# Minibinder design against a Caudoviricetes cupin barrel protein

The target was a Cupin 2 conserved barrel domain-containing protein from Caudoviricetes sp., possibly just one domain of it. Its site consisted mostly of loops and a short helical turn, combining a hydrophobic N-terminus, an acidic stretch and an aromatic patch.

Target sequence: MDIGNLGFKQEIVDDIIYREFEPTMDEDQLYWHKDAANRLIYVIEGEGWKLQMDNEIPFTLTENCEYFIQKETFHRLHLGKSKLILKIQEF

Starting binder, 92 residues: SKKMSLEELMDALAELAGEAESDEELEALANMFGSVFDTAKEYEEFVEALKKLREAGSVKDLDPESQEIVIRALKKKGQKAIRRYRRELAAQ

Backbone model:
């Protein structure tokens, strides 16, 4: 059961997830979570957003860069200054 | 909006935890507290405290460590988190 407003929009095209976050979203919607699949995250657009992996300090997500999130690893986003658009591939 | 006392927040959280039909629902409740937790370990400890609360029925019946975890979260974001969760349930 999926309870709550997710705080982002997404579209799936040929098994690729495109996810968009607004800088005006409620920061409390950016909670700690983990995913069942590995994720390769490409930053299409975004300024000031950070990703924090379990047991690490947050690091800045850089536009046109790619990041790997290992399955079953807790992580969360930290709010940035602009719209954030991610291309997410699961495997 | 009307302000809830800590005791009222404790009772409301116990009620919501007790109504959860799965661990996924408890996690959804915990997620309403989102930014309160500085680390994933703190989040996980809160989820485990909620599982204990579901079984115990009252915050006052929890072991001291679990009580402290729950009360700390309620003091920081309890009213916002509980009201938001109830609003989401009503929208189902």
């Amino acid at each position: 059961m999926d309870i709550g407003n997710l705080g982002f929009k997404q579209e799936i095209v040929d098994d690729i997830i495109y996810r968009e976050f607004e800088p005006t979203m409620d920061e409390d919607q950016l909670y700690w979570h983990k995913d069942a699949a590995n994720r390769l995250i490409y930053v299409i657009e975004g300024e000031g957003w950070k990703l924090q992996m379990d047991n690490e300090i947050p690091f800045t997500l850089t536009e046109n860069c790619e990041y790997f999130i290992q399955k079953e690893t807790f992580h969360r986003l930290h709010l940035g200054k602009s719209k954030l658009i991610l291309k997410i591939q699961e495997f | 909006s009307k302000k809830m006392s800590l005791e009222e927040l404790m009772d409301a959280l116990a009620e919501l935890a007790g109504e959860a039909e799965s661990d996924e629902e408890l996690e959804a409740l915990a997620n309403m507290f989102g930014s309160v937790f500085d680390t994933a370990k703190e989040y996980e400890e809160f989820v485990e405290a909620l599982k204990k609360l579901r079984e115990a029925g009252s915050v006052k019946d929890l072991d001291p460590e679990s009580q402290e975890i729950v009360i700390r979260a309620l003091k920081k974001k309890g009213q916002k988190a509980i009201r938001r969760y109830r609003r989401e349930l009503a929208a189902q």

At the start, the binder's helix 2 lay against target Met1, Ile3 and Tyr31. The following loop hydrogen-bonded to target Asp28 and the backbone of Trp32, while helix 3 covered target Trp32 and Phe74. Helix 4 reached target Ile3, and its Lys77, Lys80 and Arg84 formed salt bridges with the target's Asp26/Asp28 pair.

All structures were predicted, and every binding outcome was computed from them rather than measured. Each candidate was built from, and compared with, the best design so far, called the incumbent. Edits always refer to the binder.

## 1. Positions 31, 32 and 44

Combining p.Asn31Asp, p.Met32Tyr and p.Glu44Phe lowered predicted affinity. Binder Asn31 had rested against target Tyr31, Met32 had grazed target Ile3 and Gly4, and Glu44 had touched target Phe74. The candidate could not be placed reliably. Added negative charge near an acidic site or crowding by the new rings might have contributed.

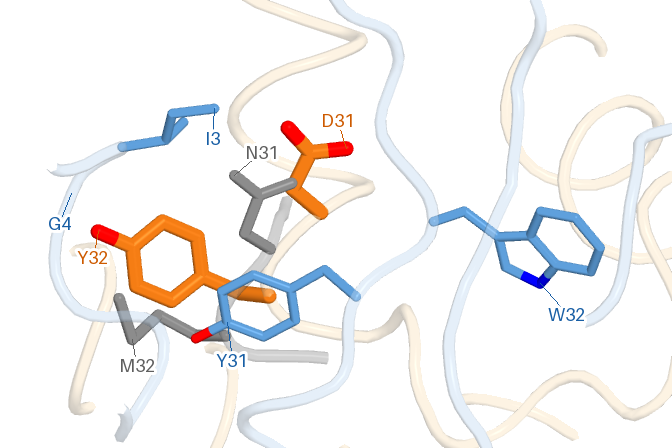
Edits p.Asn31Asp and p.Met32Tyr, with old side chains in gray, new ones in orange and target Ile3, Gly4, Tyr31 and Trp32 in blue. Dashes in these pictures mark polar contacts in a single prediction; a bond that most other predictions lack is treated as absent in the text.

## 2. Position 38

Predicted affinity rose with p.Asp38Glu, which was carried forward. This binder loop residue only brushed target Trp32 and Gln52, both before and after. The edit kept the charge and added one methylene, and the contacts did not explain the gain.

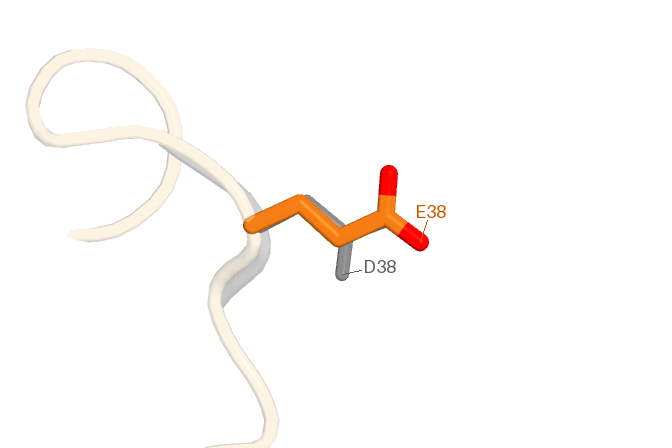
Edit p.Asp38Glu, with no target residue close enough to be drawn.

## 3. Positions 38 and 77

The candidate carrying p.Glu38Phe and p.Lys77His had far lower predicted affinity. Binder Lys77 had formed a salt bridge with target Asp28, which a shorter, mostly neutral histidine would struggle to replace. Phenylalanine also put a hydrophobic ring at the interface's edge. No dependable complex emerged, and either edit could have been responsible.

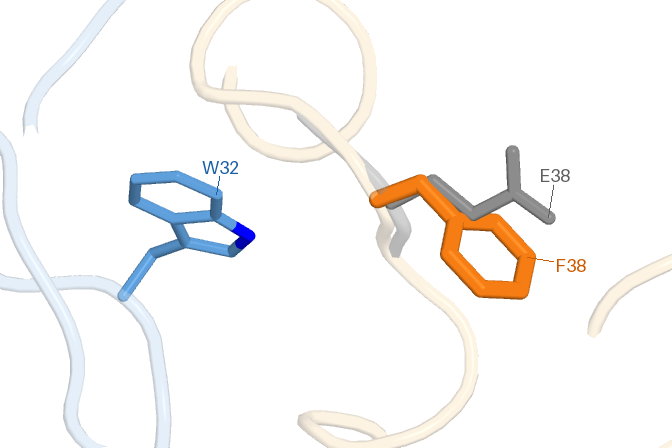
Edit p.Glu38Phe near target Trp32, laid onto the earlier design's pose.

## 4. Positions 38 and 92

With p.Glu38Ile and p.Gln92Tyr, predicted affinity was lower. The edits removed the loop's charge near target Trp32 and the terminal glutamine that had hydrogen-bonded to the backbone of target Asp2. Either polar group may have mattered, but the binding geometry was too uncertain to tell.

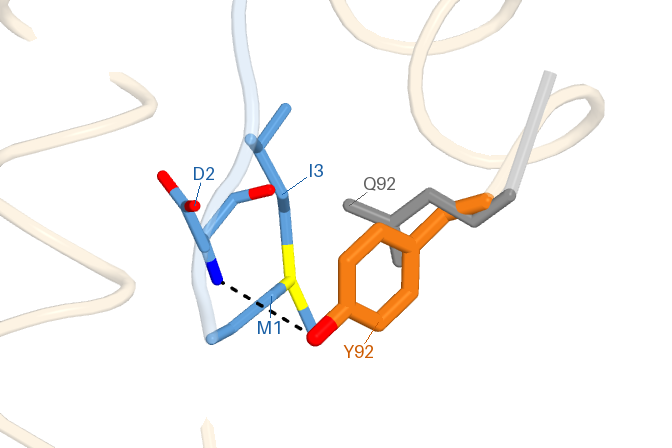
Edit p.Gln92Tyr beside target Met1, Asp2 and Ile3.

## 5. Position 16

The single edit p.Leu16Phe gave higher predicted affinity and joined the incumbent. Neither side chain at this helix 1 position made consistent contact with the target. The larger ring may have improved the binder's internal packing, although the interface offered no explanation.

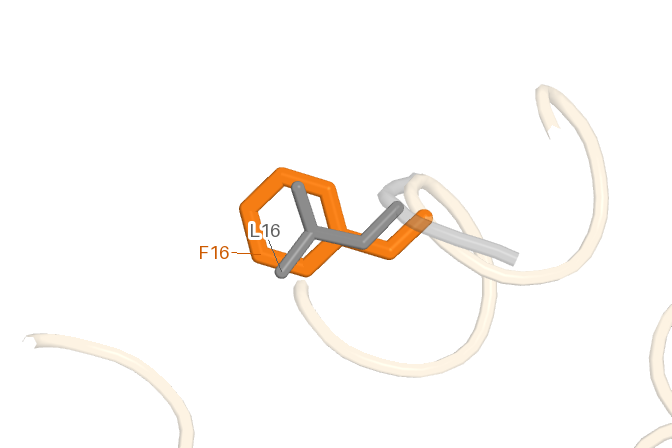
Edit p.Leu16Phe, with no target residue near enough to appear.

## 6. Positions 34, 85 and 88

Predicted affinity fell steeply with p.Gly34Tyr, p.Tyr85Met and p.Glu88Tyr. Binder Gly34 had sat lightly against target Asp28 and Tyr31, possibly leaving little room for a ring. On helix 4, Tyr85 had met target Met1, and Glu88 had met target Ile3 and Gly4. Without a trustworthy model of the complex, these effects could not be separated.

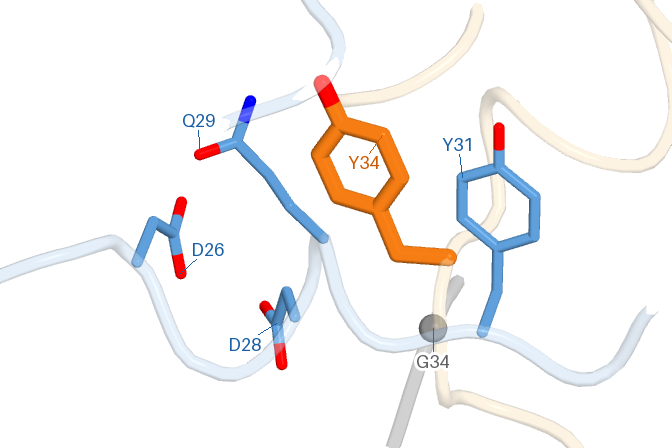
Edit p.Gly34Tyr with target Asp26, Asp28, Gln29 and Tyr31.

## 7. Position 35

Introducing p.Ser35Ile alone made predicted affinity much lower. Binder Ser35 had held target Asp28 through both side-chain and backbone hydrogen bonds. Isoleucine lacks the hydroxyl, and this candidate found no convincing placement. In this background, the lost bond apparently went uncompensated.

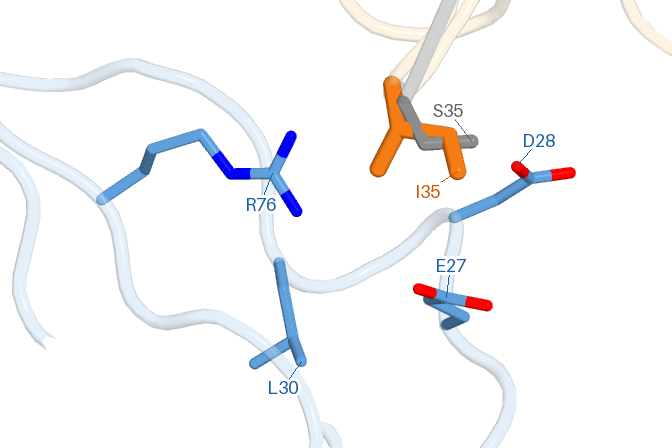
Edit p.Ser35Ile among target Glu27, Asp28, Leu30 and Arg76.

## 8. Positions 43, 85 and 88

Together, p.Tyr43Gln, p.Tyr85Phe and p.Glu88Ala sharply reduced predicted affinity. Binder Gln43 gained a hydrogen bond to the backbone of target Trp32 but gave up the tyrosine's packing against Trp32 and Phe74. Phe85 lost target Met1 and merely skimmed Ile3, while Ala88 barely reached target Ile3 and Gly4.

Binder Ser35 also lost its backbone hydrogen bond to target Asp28. The new polar contact seemed a poor exchange for loosening across the site.

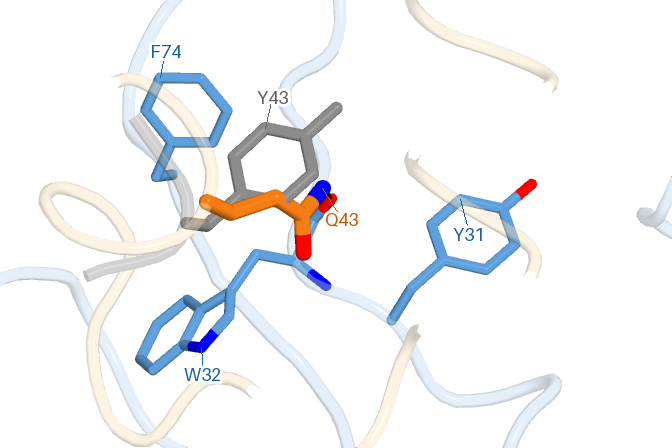
Edit p.Tyr43Gln beside target Tyr31, Trp32 and Phe74.

## 9. Positions 35 and 40

Pairing p.Ser35Ile with p.Ala40Val left predicted affinity far below the incumbent's. Binder Ala40 had nestled against target Trp32 and Phe74, but the new contacts could not be established. Because p.Ser35Ile had already caused a large drop alone, this candidate said little about valine.

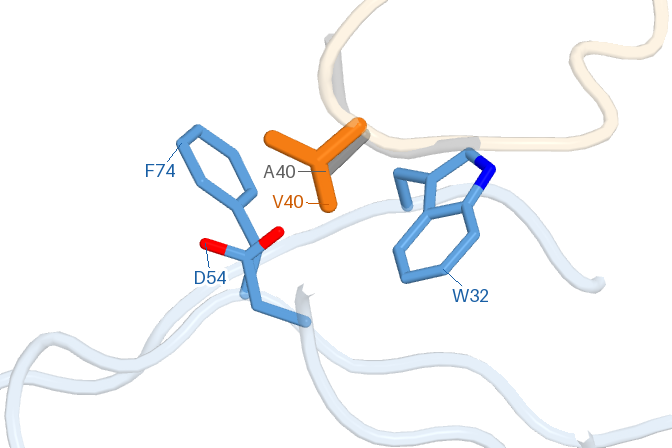
Edit p.Ala40Val with target Trp32, Asp54 and Phe74, overlaid on the earlier design's pose.

## 10. Positions 33, 44 and 88

Lower predicted affinity followed p.Phe33Tyr, p.Glu44Met and p.Glu88Gln. Binder position 33 lost its faint contact with target Asp28, Met44 stayed against target Phe74, and Gln88 left target Ile3, only grazing Gly4.

Elsewhere, binder Arg84 gained a salt bridge to target Asp26, and Ser35 pressed against target Asp28 but lost its backbone hydrogen bond. The losses presumably outweighed the gains, though no edit was isolated.

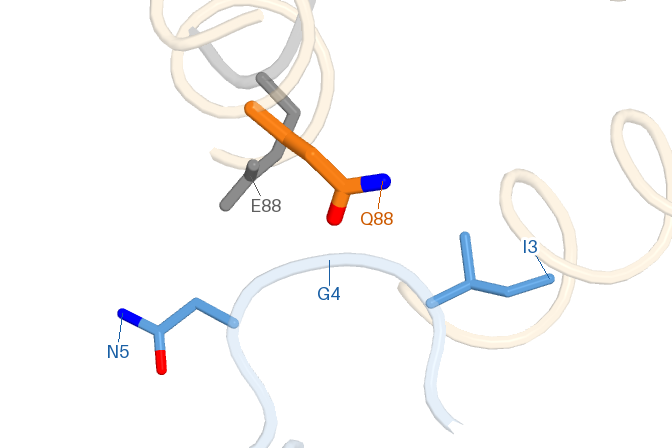
Edit p.Glu88Gln near target Ile3, Gly4 and Asn5.

## 11. Position 40

A large drop in predicted affinity came with p.Ala40Thr. Alanine had presented a methyl group to target Trp32 and Phe74, whereas the threonine candidate yielded no reliable complex. A hydroxyl may have been costly to bury against these rings, or the loop and helix may not have accommodated a branched residue in this background.

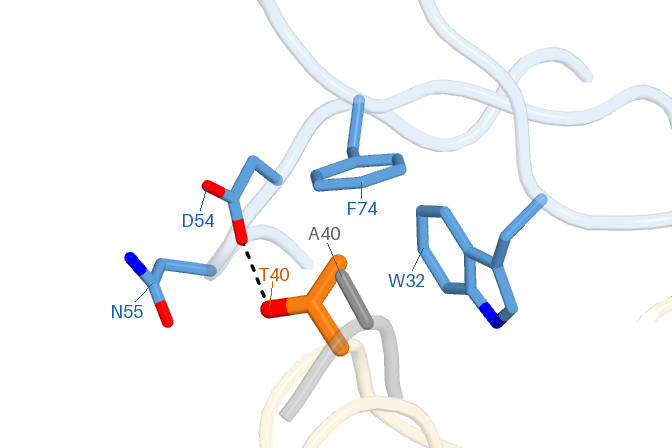
Edit p.Ala40Thr with target Trp32, Asp54, Asn55 and Phe74.

## 12. Positions 28, 85 and 88

After p.Ala28Gly, p.Tyr85Arg and p.Glu88Asp, predicted affinity was much lower. Binder Ala28 and Glu88 had flanked target Ile3, with Tyr85 against target Met1. The edits removed a methyl, shortened a side chain and replaced a ring with a charge, all plausibly unhelpful around this hydrophobic terminus. The resulting arrangement remained unresolved.

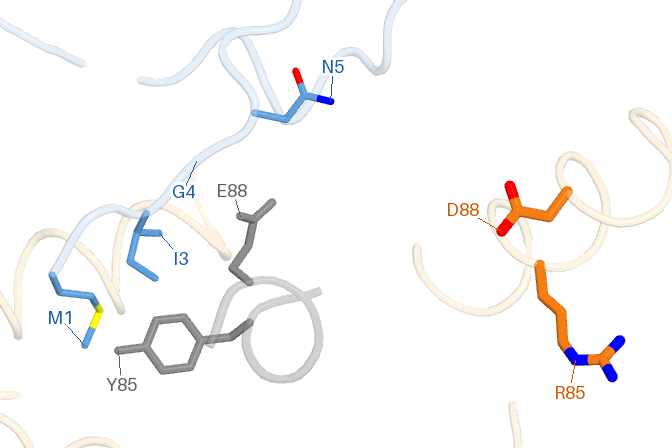
Edits p.Glu88Asp and p.Tyr85Arg by target Met1, Ile3, Gly4 and Asn5, superimposed on the earlier design's pose.

## 13. Positions 35, 43 and 88

The combination of p.Ser35Ile, p.Tyr43Arg and p.Glu88Ala raised predicted affinity and became the incumbent. Binder Ile35 gave up serine's side-chain hydrogen bond but kept the backbone bond to target Asp28, and it fitted against target Glu27, Asp28 and Arg76. Ala88 retained contact with target Ile3, which binder Met32 now also engaged.

Binder Arg43 hydrogen-bonded to the backbone of target Trp32, as glutamine had, while preserving the packing against Trp32 and Phe74. Arginine's long chain and flat, hydrogen-bonding tip can serve both purposes. Removing an acid and adding a base may also have suited the acidic site. No edit earned individual credit, but isoleucine's effect evidently depended on its companions.

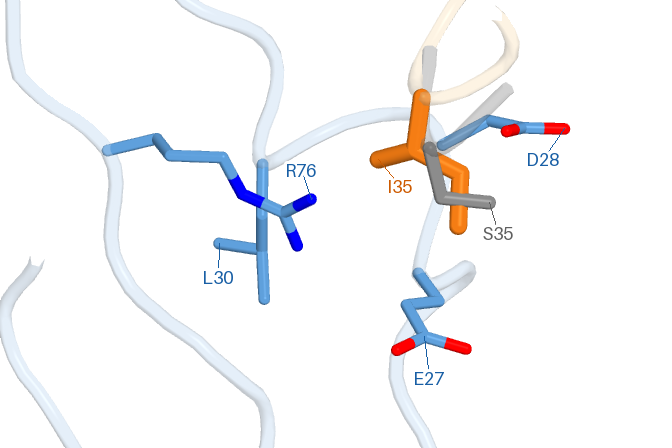
Edit p.Ser35Ile surrounded by target Glu27, Asp28, Leu30 and Arg76.

## 14. Position 85

On its own, p.Tyr85Phe lowered predicted affinity greatly. In this incumbent, binder Tyr85 had lain across target Met1 and Ile3. Removing just its hydroxyl left the complex poorly defined. No hydrogen bond to the target had been identified for that group, so the contacts did not explain its importance.

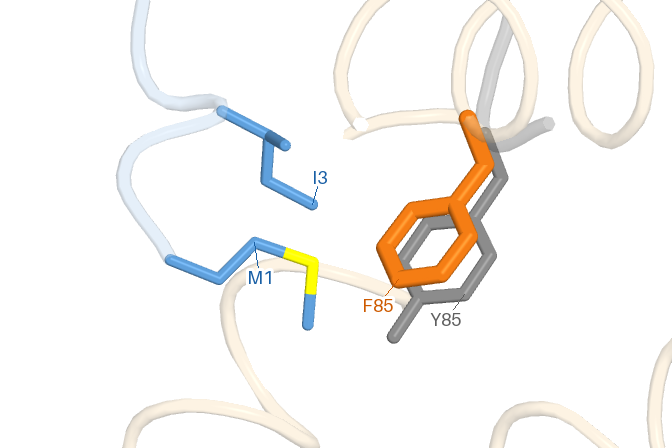
Edit p.Tyr85Phe next to target Met1 and Ile3.

## 15. Positions 31, 43 and 77

Predicted affinity was far lower for p.Asn31Thr, p.Arg43Lys and p.Lys77Glu, and no credible docking emerged. Binder Asn31 had touched target Tyr31, and Arg43 had offered target Trp32 and Phe74 a planar group that lysine lacks. Glu77 replaced a salt-bridge partner of target Asp28 with a like charge. Repulsion was a plausible cause, though not tested separately.

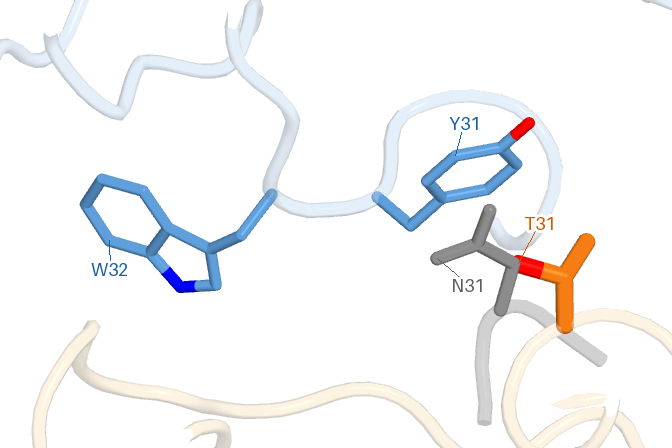
Edit p.Asn31Thr with target Tyr31 and Trp32, placed on the earlier design's pose.

## 16. Position 40

Applied alone, p.Ala40Val produced higher predicted affinity and was retained. Binder Val40 kept alanine's contacts with target Trp32 and Phe74 and extended to Asp54, while binder Arg84 settled against target Asp28.

The extra methyl groups probably filled space beside the rings. Threonine has a similar shape, so its earlier drop might have reflected polarity, but it was tested before the edits of candidate 13.

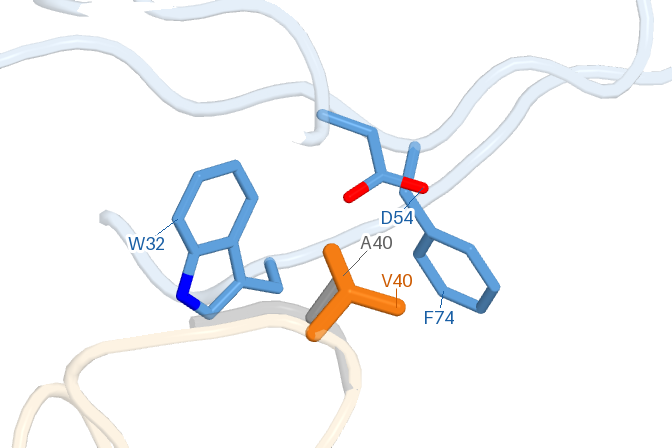
Edit p.Ala40Val against target Trp32, Asp54 and Phe74.

## 17. Positions 10 and 36

With p.Met10Gln and p.Val36Ala, predicted affinity was higher again, and both edits were kept. Neither binder position, in helix 1 and the interface loop respectively, touched the target consistently before or after. Any benefit was presumably indirect, perhaps through the binder's fold or loop shape.

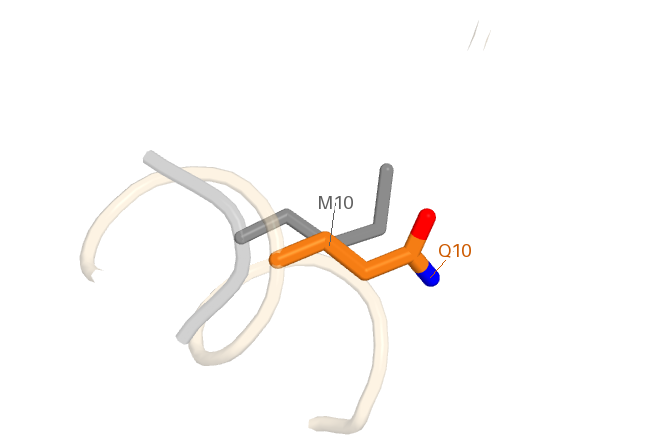
Edit p.Met10Gln, with no target residue within drawing range.

## 18. Position 40

The edit p.Val40Lys brought predicted affinity down sharply. Binder Val40 had fitted among target Trp32, Asp54 and Phe74, whereas the lysine candidate could not be positioned with confidence. Despite the nearby acid, a long, charged side chain probably did not suit this largely aromatic spot.

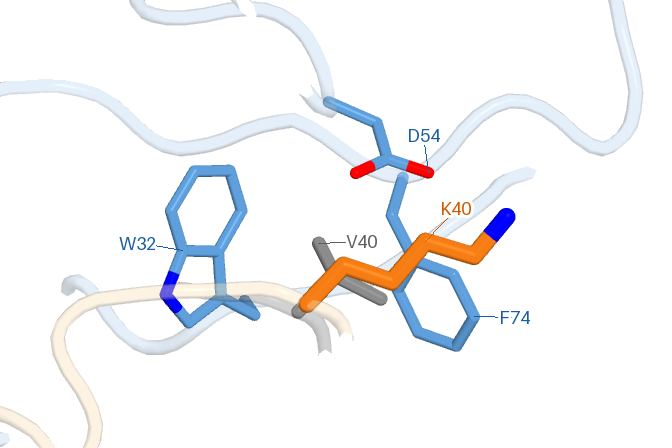
Edit p.Val40Lys with target Trp32, Asp54 and Phe74, mapped onto the earlier design's pose.

## The resulting design

Candidate 17 was the best overall, with a confidently modelled interface and far higher predicted affinity than the start. It carried p.Met10Gln, p.Leu16Phe, p.Ser35Ile, p.Val36Ala, p.Asp38Glu, p.Ala40Val, p.Tyr43Arg and p.Glu88Ala.

Final binder: SKKMSLEELQDALAEFAGEAESDEELEALANMFGIAFETVKEREEFVEALKKLREAGSVKDLDPESQEIVIRALKKKGQKAIRRYRRALAAQ

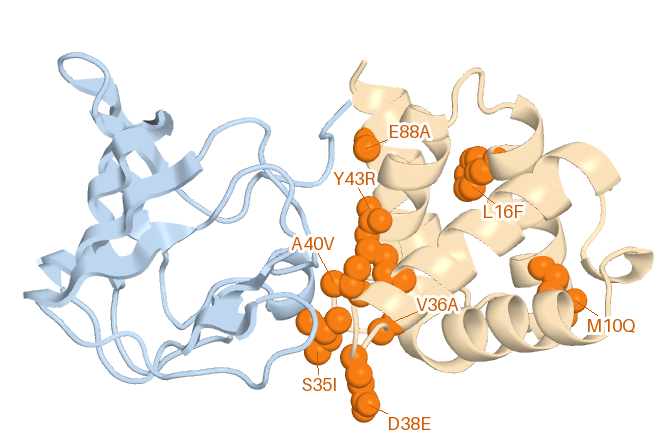
The whole final complex, with the target in pale blue, the binder in pale orange and side chains differing from the start as orange spheres.

## What the predictions favored

At the target's aromatic patch, the predictions favored a compact, nonpolar residue at binder position 40, with valine covering target Trp32, Asp54 and Phe74. Binder Arg43 and Glu44 also lay against Phe74, although Arg43's contacts with Trp32 did not persist in the final model. Binder Phe37 supplied a backbone hydrogen bond to target Trp32, and Asn31 met target Tyr31.

At the acidic stretch, the favored design kept basic side chains: binder Lys77 paired with target Asp28, Lys80 paired with both Asp26 and Asp28, and Arg84 hydrogen-bonded to the Asp28 backbone. Binder Ile35 added packing and a backbone bond there, but was favored only once Arg43 and Ala88 accompanied it.

The target's N-terminus called mainly for nonpolar contact, with binder Met32, Tyr85 and Ala88 around target Ile3, and Glu25 against target Met1. Position 85 specifically favored tyrosine over phenylalanine.

The clearest changes to avoid, by these predictions, were threonine or lysine at binder position 40, phenylalanine at 85, and isoleucine at 35 without its companion edits. Replacing Lys77 also looked risky, although it was only tried in combination.